A serine at the start of a helix, offering both its hydroxyl and its backbone for hydrogen bonding, was the most distinctive residue of the site on this HTH marR-type domain-containing protein. Hydrophobic side chains lay nearby, with loop arginines farther along the surface.

Target sequence: MTHQTLNELDLTSLLSLSFSTLITELHDKLSELGFEDIRPAHGFMFKRILPNGATGIELAESLGVSKQAISKMVDSLENSGYVTRQTHPTDKRGKIVVLTERGLAVMKAKEEIVAEIEQRWIANIGAERMQMLKEDLTTFVTKENTGKLSSSIRPVW

Starting design, an 85-residue minibinder: SSDEEKEIEKMIDDVQAGIDKLKLGYMDVSYLPGTKYGEAFKKKLAALAAEHKATADAFRKDPSLSKESAAKLSAIRQKLEALAQ

This is the structural model for those sequences.
Amino acid sequence: MTHQTLNELDLTSLLSLSFSTLITELHDKLSELGFEDIRPAHGFMFKRILPNGATGIELAESLGVSKQAISKMVDSLENSGYVTRQTHPTDKRGKIVVLTERGLAVMKAKEEIVAEIEQRWIANIGAERMQMLKEDLTTFVTKENTGKLSSSIRPVW
Amino acid sequence: SSDEEKEIEKMIDDVQAGIDKLKLGYMDVSYLPGTKYGEAFKKKLAALAAEHKATADAFRKDPSLSKESAAKLSAIRQKLEALAQ
């Protein structure tokens, strides 16, 4: 990579490097804030838990894994303080998984870091160019997927 | 027998754990360049997960299928191990 100049990279390489750079900075900054041992699969789970919690069955369906796998993930996240189990509000025998204050804090921190990174890019290339870039990427993705951008878009985590 | 049914249910759970492990690995690293997780991997895993679900559903409806179910689960496990390498 360092053997080749950046001006000679094709679009695929530039997109890959841009994404890797953004994701690396996000994870580094989350780690500095003490949010360690959070993996992308956890981001899928937290997104499904918000805003009102989710049952193990709902999480299993959302992530496409077994209830056994969900139970193990929830146990680990509960031990790390990101989630907790509560009695289901309308079914006394059921449990829901909710985010703790620490779980909400990591979601807010992620949003703030992403916004900070975007503002730095705006400072470097200008707001107009950033808006045009986002519009062009949106057009590309939309046409290549024939409008099938569904709720299956993975969170950036 | 009840013991046979418990053995098959354990095999079903073990195969599911293997599928879950590969699915979670895909979620954790699929956005990173240079991973083994591509479209071919995703398609093979989805096909094995579907075959596993069908095998488990058939056995739970008809436990007399214990030998056939065990053979299918063993074959799925072997393919999952190959996919994980």

Every structure and binding outcome here came from computation, not experiment.

## Candidate 1: M27V, Y31H

Our calculations indicated that M27V with Y31H disfavored complex formation. The binder's M27, on helix 1, had lain against target A41, F44, L63 and R154, and its loop residue Y31 against F19 and R154. No reliable pose emerged. Valine may have been too short to replace methionine, although neither swap was tested alone.

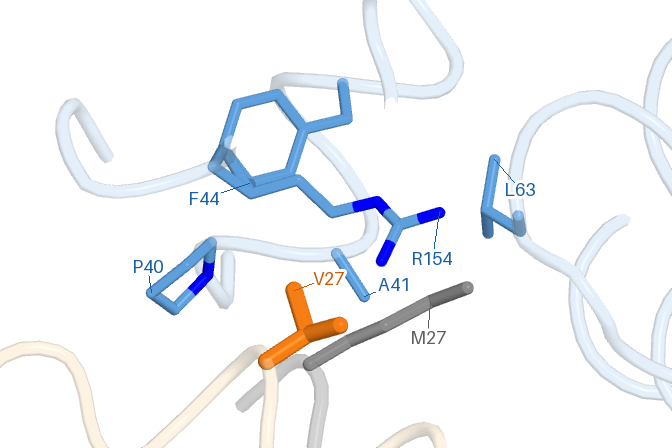
M27V, with the old side chain gray, the new one orange, and target P40, A41, F44, L63 and R154 blue. Each close-up shows one of several predicted models, with close polar atoms joined by dashes; the description keeps to bonds found in a majority of the models.

## Candidate 2: E7R, V29Y

E7R with V29Y, compared with the starting design, was predicted to enhance affinity greatly. Neither helix 1 position had made steady contact, and now only Y29 grazed target R39. The pose shifted: binder Y31 gained target S20, while binder M27 and S30 lost hydrogen bonds to R154. The benefit may therefore have come from reseating the binder. Both swaps were carried forward in the incumbent, the best design so far.

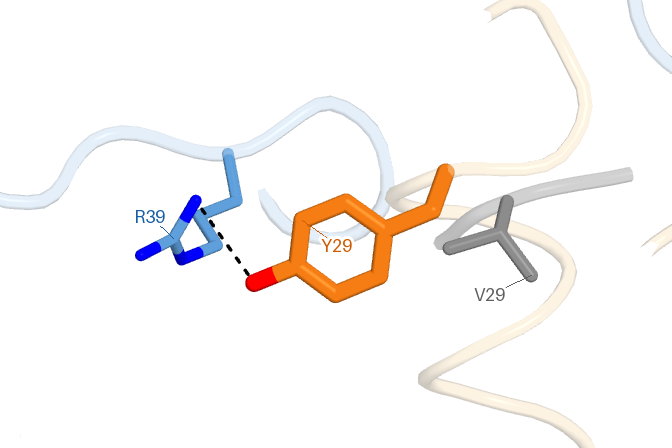
V29Y beside target R39.

## Candidate 3: D20N, Y26M

For D20N with Y26M, both on helix 1, the computed consequence was much worse binding. Binder D20 had nestled against target V65, S66 and A69, hydrogen-bonding to the serine's side chain and backbone, while binder Y26 had rested on W157. The candidate could not be placed confidently. A carboxylate suits the exposed amides at a helix start, so neutral asparagine was plausibly a poorer partner.

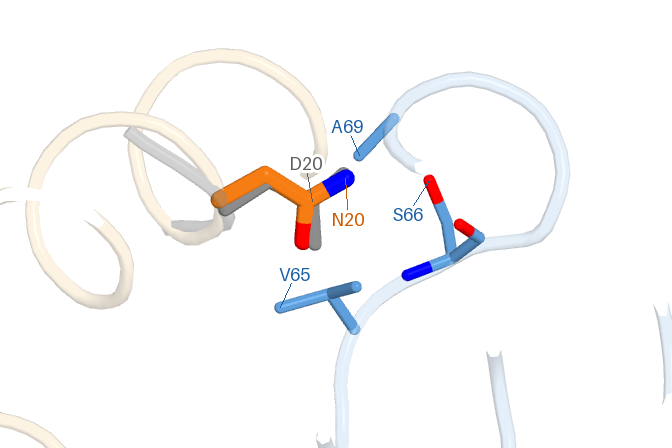
D20N laid onto the earlier pose, with target V65, S66 and A69.

## Candidate 4: L24Y, D28E

With L24Y and D28E, the binder was expected to bind far less tightly. On its first helix, L24 had met target V65 and M73, while D28 had contacted target R39 and P40 and hydrogen-bonded to the A41 backbone. The new pose was uncertain. Both swaps enlarged side chains, which may have crowded the hydrophobic patch or displaced the carboxylate.

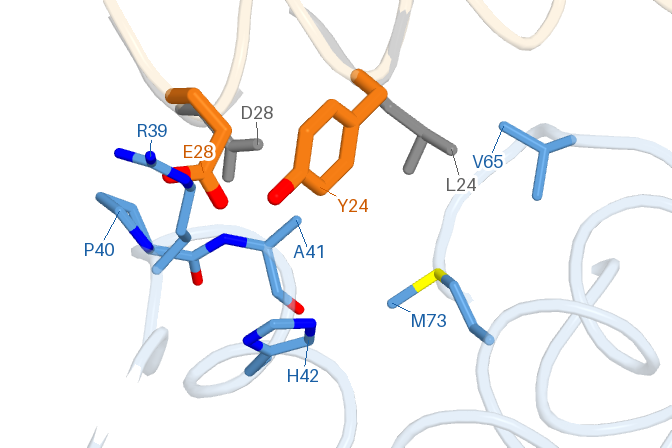
D28E and L24Y laid onto the earlier pose, with target R39, P40, A41, V65 and M73.

## Candidate 5: K6E, Y29V

Our calculations indicated that K6E with Y29V strongly disfavored complex formation. Binder position 6, on helix 1, made no steady contact either way. Restoring valine removed the light touch on target R39, the pose shifted, and binder Y31 left target S20. Since the binder still carried R7, this pointed to tyrosine as the source of the earlier gain, though K6E clouded the comparison.

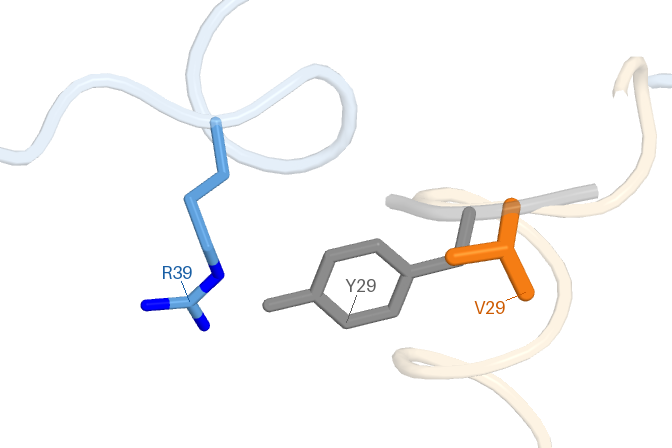
Y29V beside target R39.

## Candidate 6: Y29A, L45R

Y29A with L45R, compared with the incumbent, was predicted to reduce affinity sharply. Alanine no longer reached target R39, and the arginine on helix 2 gave up leucine's contact with target W157. Binder Y31 lost S20 and I23, and binder K23 moved its hydrogen bond from the G64 backbone to that of L63. New contacts from binder S30 and P33 apparently could not offset the lost packing.

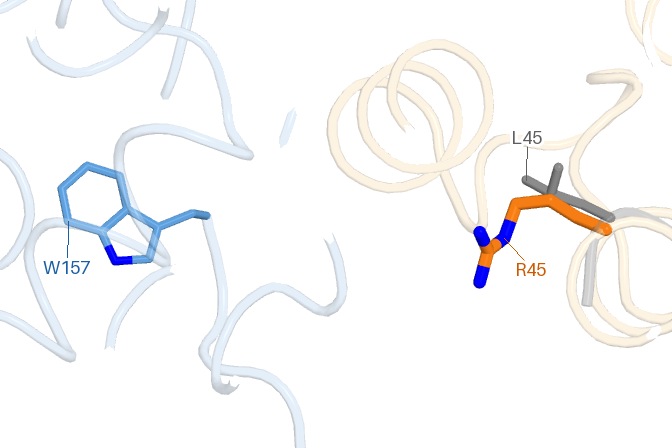
L45R beside target W157.

## Candidate 7: Y31P, G38D

For the loop swaps Y31P and G38D, modelled binding roughly held. Tyrosine had covered target F19, S20, I23 and P40, whereas proline met only R154. Binder D38 made no steady contact, but the backbone of binder D28 gained a hydrogen bond to R154, perhaps compensating for the missing ring. The incumbent stayed.

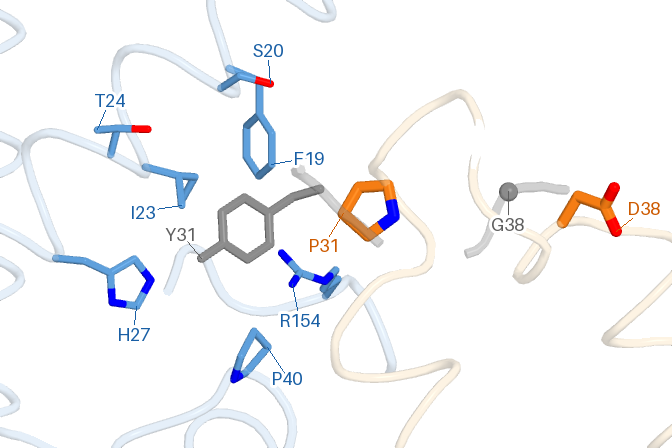
Y31P and G38D, with target F19, S20, I23, P40 and R154.

## Candidate 8: Y26H, Y31F, L32F

With Y26H, Y31F and L32F, the binder was expected to bind less tightly. Histidine lost target W157. In the binder's loop, F31 kept target F19 but traded S20, I23 and P40 for R154, and binder F32 lost leucine's faint contacts with S20 and T24. Any of these packing losses could have contributed.

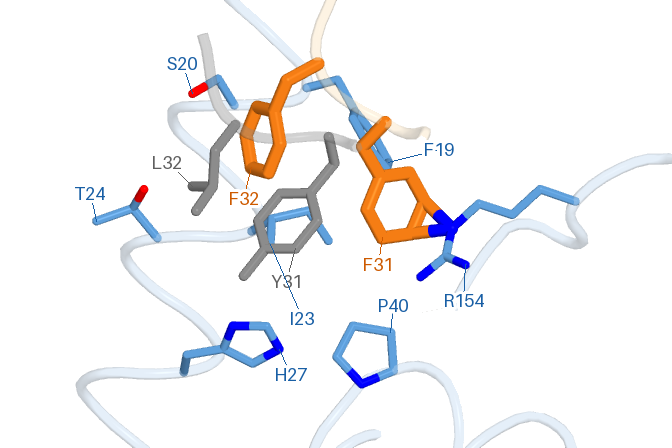
Y31F and L32F, with target F19, S20, I23, T24, P40 and R154.

## Candidate 9: Y26R, A46D, A58K

Our calculations indicated that Y26R, A46D and A58K together strongly disfavored complex formation. Binder R26 only brushed target R154, where tyrosine had leaned on W157, and binder Y31 lost S20. The two helix 2 swaps made no steady contact. Exchanging aromatic packing for neighboring positive charges was a plausible cost.

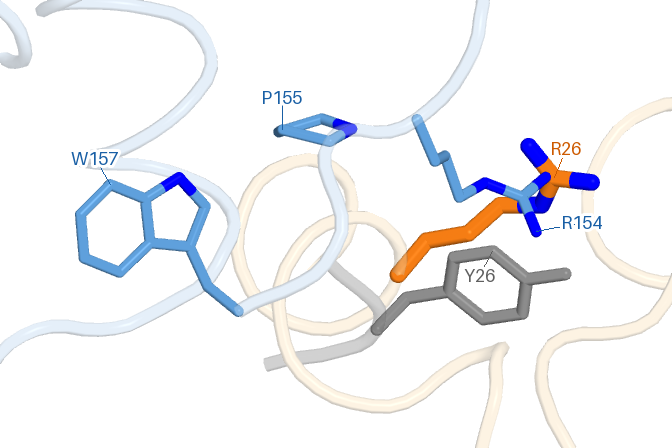
Y26R with target R154, P155 and W157.

## Candidate 10: T35S, S69A

T35S with S69A, compared with the incumbent, was predicted to enhance affinity, and both were kept. Neither binder position, one in a loop and one on helix 3, steadily touched the target before or after, so contacts did not explain the gain. Alanine may have stabilized its helix.

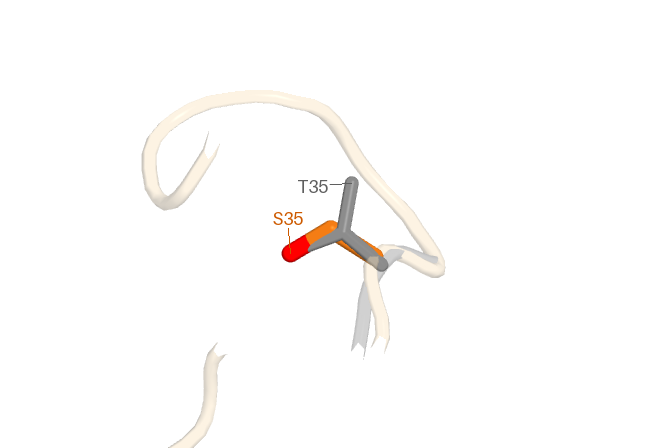
T35S, with no target residue close enough to draw.

## Candidate 11: K23F, L24D, D28L

For K23F, L24D and D28L, all on helix 1, computed binding worsened greatly. Binder K23 had hydrogen-bonded to the target's G64 backbone, and binder D28 had formed a salt bridge with R39. No dependable pose was found. The swaps removed both polar groups and put a charge where leucine had met target V65 and M73, probably a mismatch at each position.

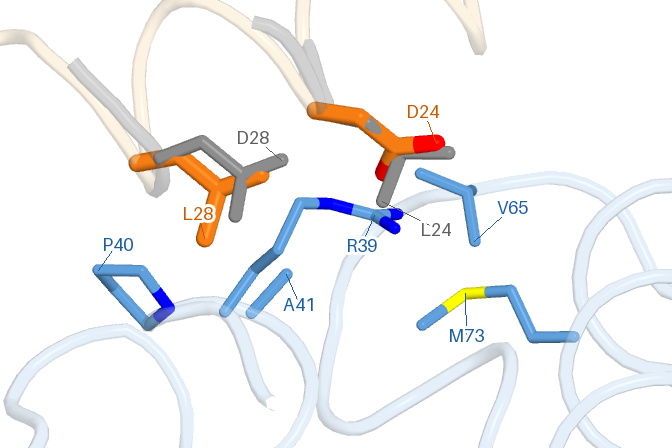
D28L and L24D laid onto the earlier pose, with target R39, P40, A41, V65 and M73.

## Candidate 12: Q16E, K23L, A54R

With Q16E, K23L and A54R, the binder was expected to bind much less tightly. On its first helix, Q16 had touched target S66 and K23 had engaged target G64 and V65; its A54, on helix 2, had no steady partner. The pose was unresolved. Leucine's side chain could not supply lysine's hydrogen bond, and glutamate may have been repelled by binder D20, one turn away.

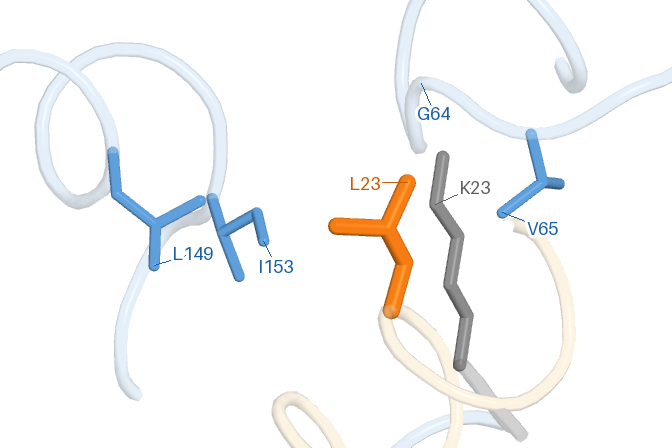
K23L with target G64, V65, L149 and I153.

## Candidate 13: D3E, L32I, A40G

Our calculations indicated that D3E, L32I and A40G together favored complex formation, and this candidate became the incumbent. In the binder's loop, I32 still grazed target S20 but no longer T24. Binder positions 3 and 40, on helices 1 and 2, made no steady contact. These small differences left the improvement unexplained.

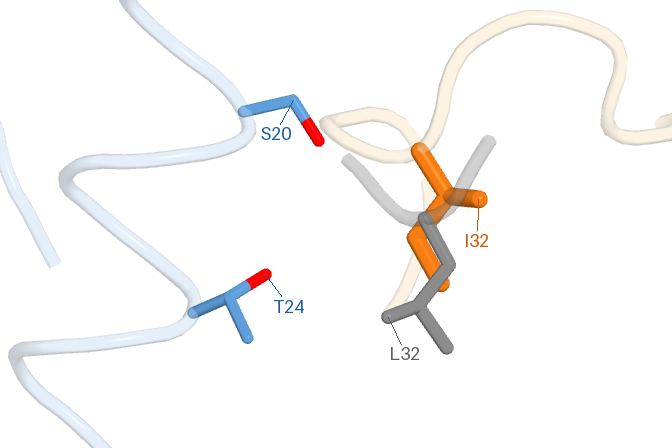
L32I with target S20 and T24.

## Candidate 14: D20T, P33L

D20T with P33L, compared with the incumbent, was predicted to reduce affinity severely. The binder's loop proline had rested against target S20, and its aspartate had made two hydrogen bonds to S66. As with D20N, no trustworthy pose emerged, again suggesting a need for the carboxylate, although losing proline may also have loosened the loop.

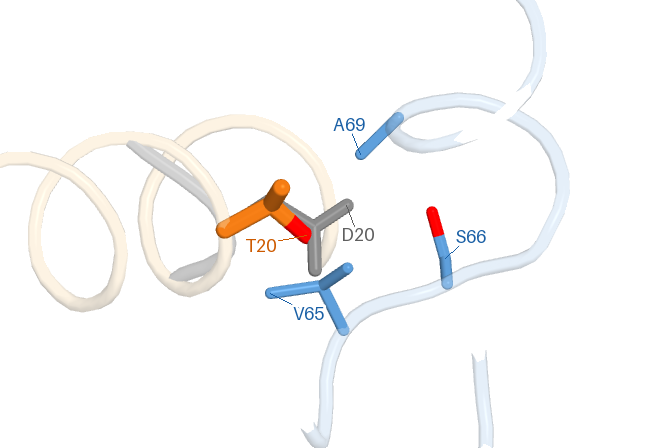
D20T laid onto the earlier pose, with target V65, S66 and A69.

## Candidate 15: L24H, Y31S

For L24H with Y31S, the modelled consequence was far weaker binding. Polar side chains replaced those that had covered target V65 and M73, and F19, S20 and I23, and the pose became uncertain. Because candidate 7 had tolerated losing the tyrosine, L24H was the likelier cause, though it was not isolated.

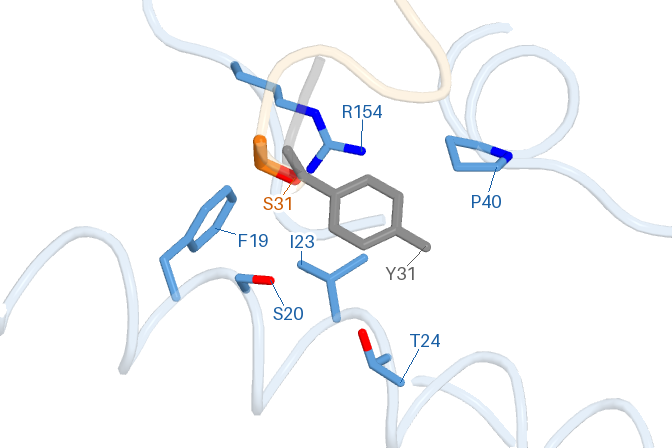
Y31S laid onto the earlier pose, with target F19, S20 and I23.

## The final design and what the target favored

Candidate 13 was the best overall, carrying D3E, E7R, V29Y, L32I, T35S, A40G and S69A. It was predicted to bind far better than the starting design, with a confidently modelled interface.

Final sequence: SSEEEKRIEKMIDDVQAGIDKLKLGYMDYSYIPGSKYGEGFKKKLAALAAEHKATADAFRKDPSLSKEAAAKLSAIRQKLEALAQ

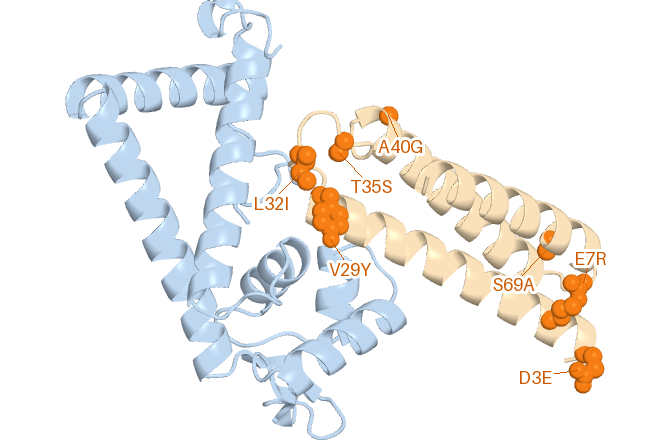
The final complex, with the target pale blue, the binder pale orange and side chains that differ from the start as orange spheres.

The predictions favored preserving the contact face of binder helix 1, although swaps always came in groups and each position's role remained an inference. That face placed Q16 and the D20 carboxylate at target S66, a hydrogen-bond donor, K23, at the target's G64 backbone, and a short acid, D28, at target R39 and A41. Between them, hydrophobic L24 covered target V65 and M73, and the long, flexible M27 reached target A41, F44 and L63. The binder's loop added Y31 against target F19, S20 and I23, and P33 against S20.

Predicted gains came from the rim and beyond, the largest arriving with tyrosine at binder position 29. The calculations favored keeping that tyrosine, along with binder Y26 and L45 near target W157. They disfavored candidates that neutralized the binder's D20, made K23 hydrophobic, made L24 bulky or polar, shortened M27, or lengthened or neutralized D28.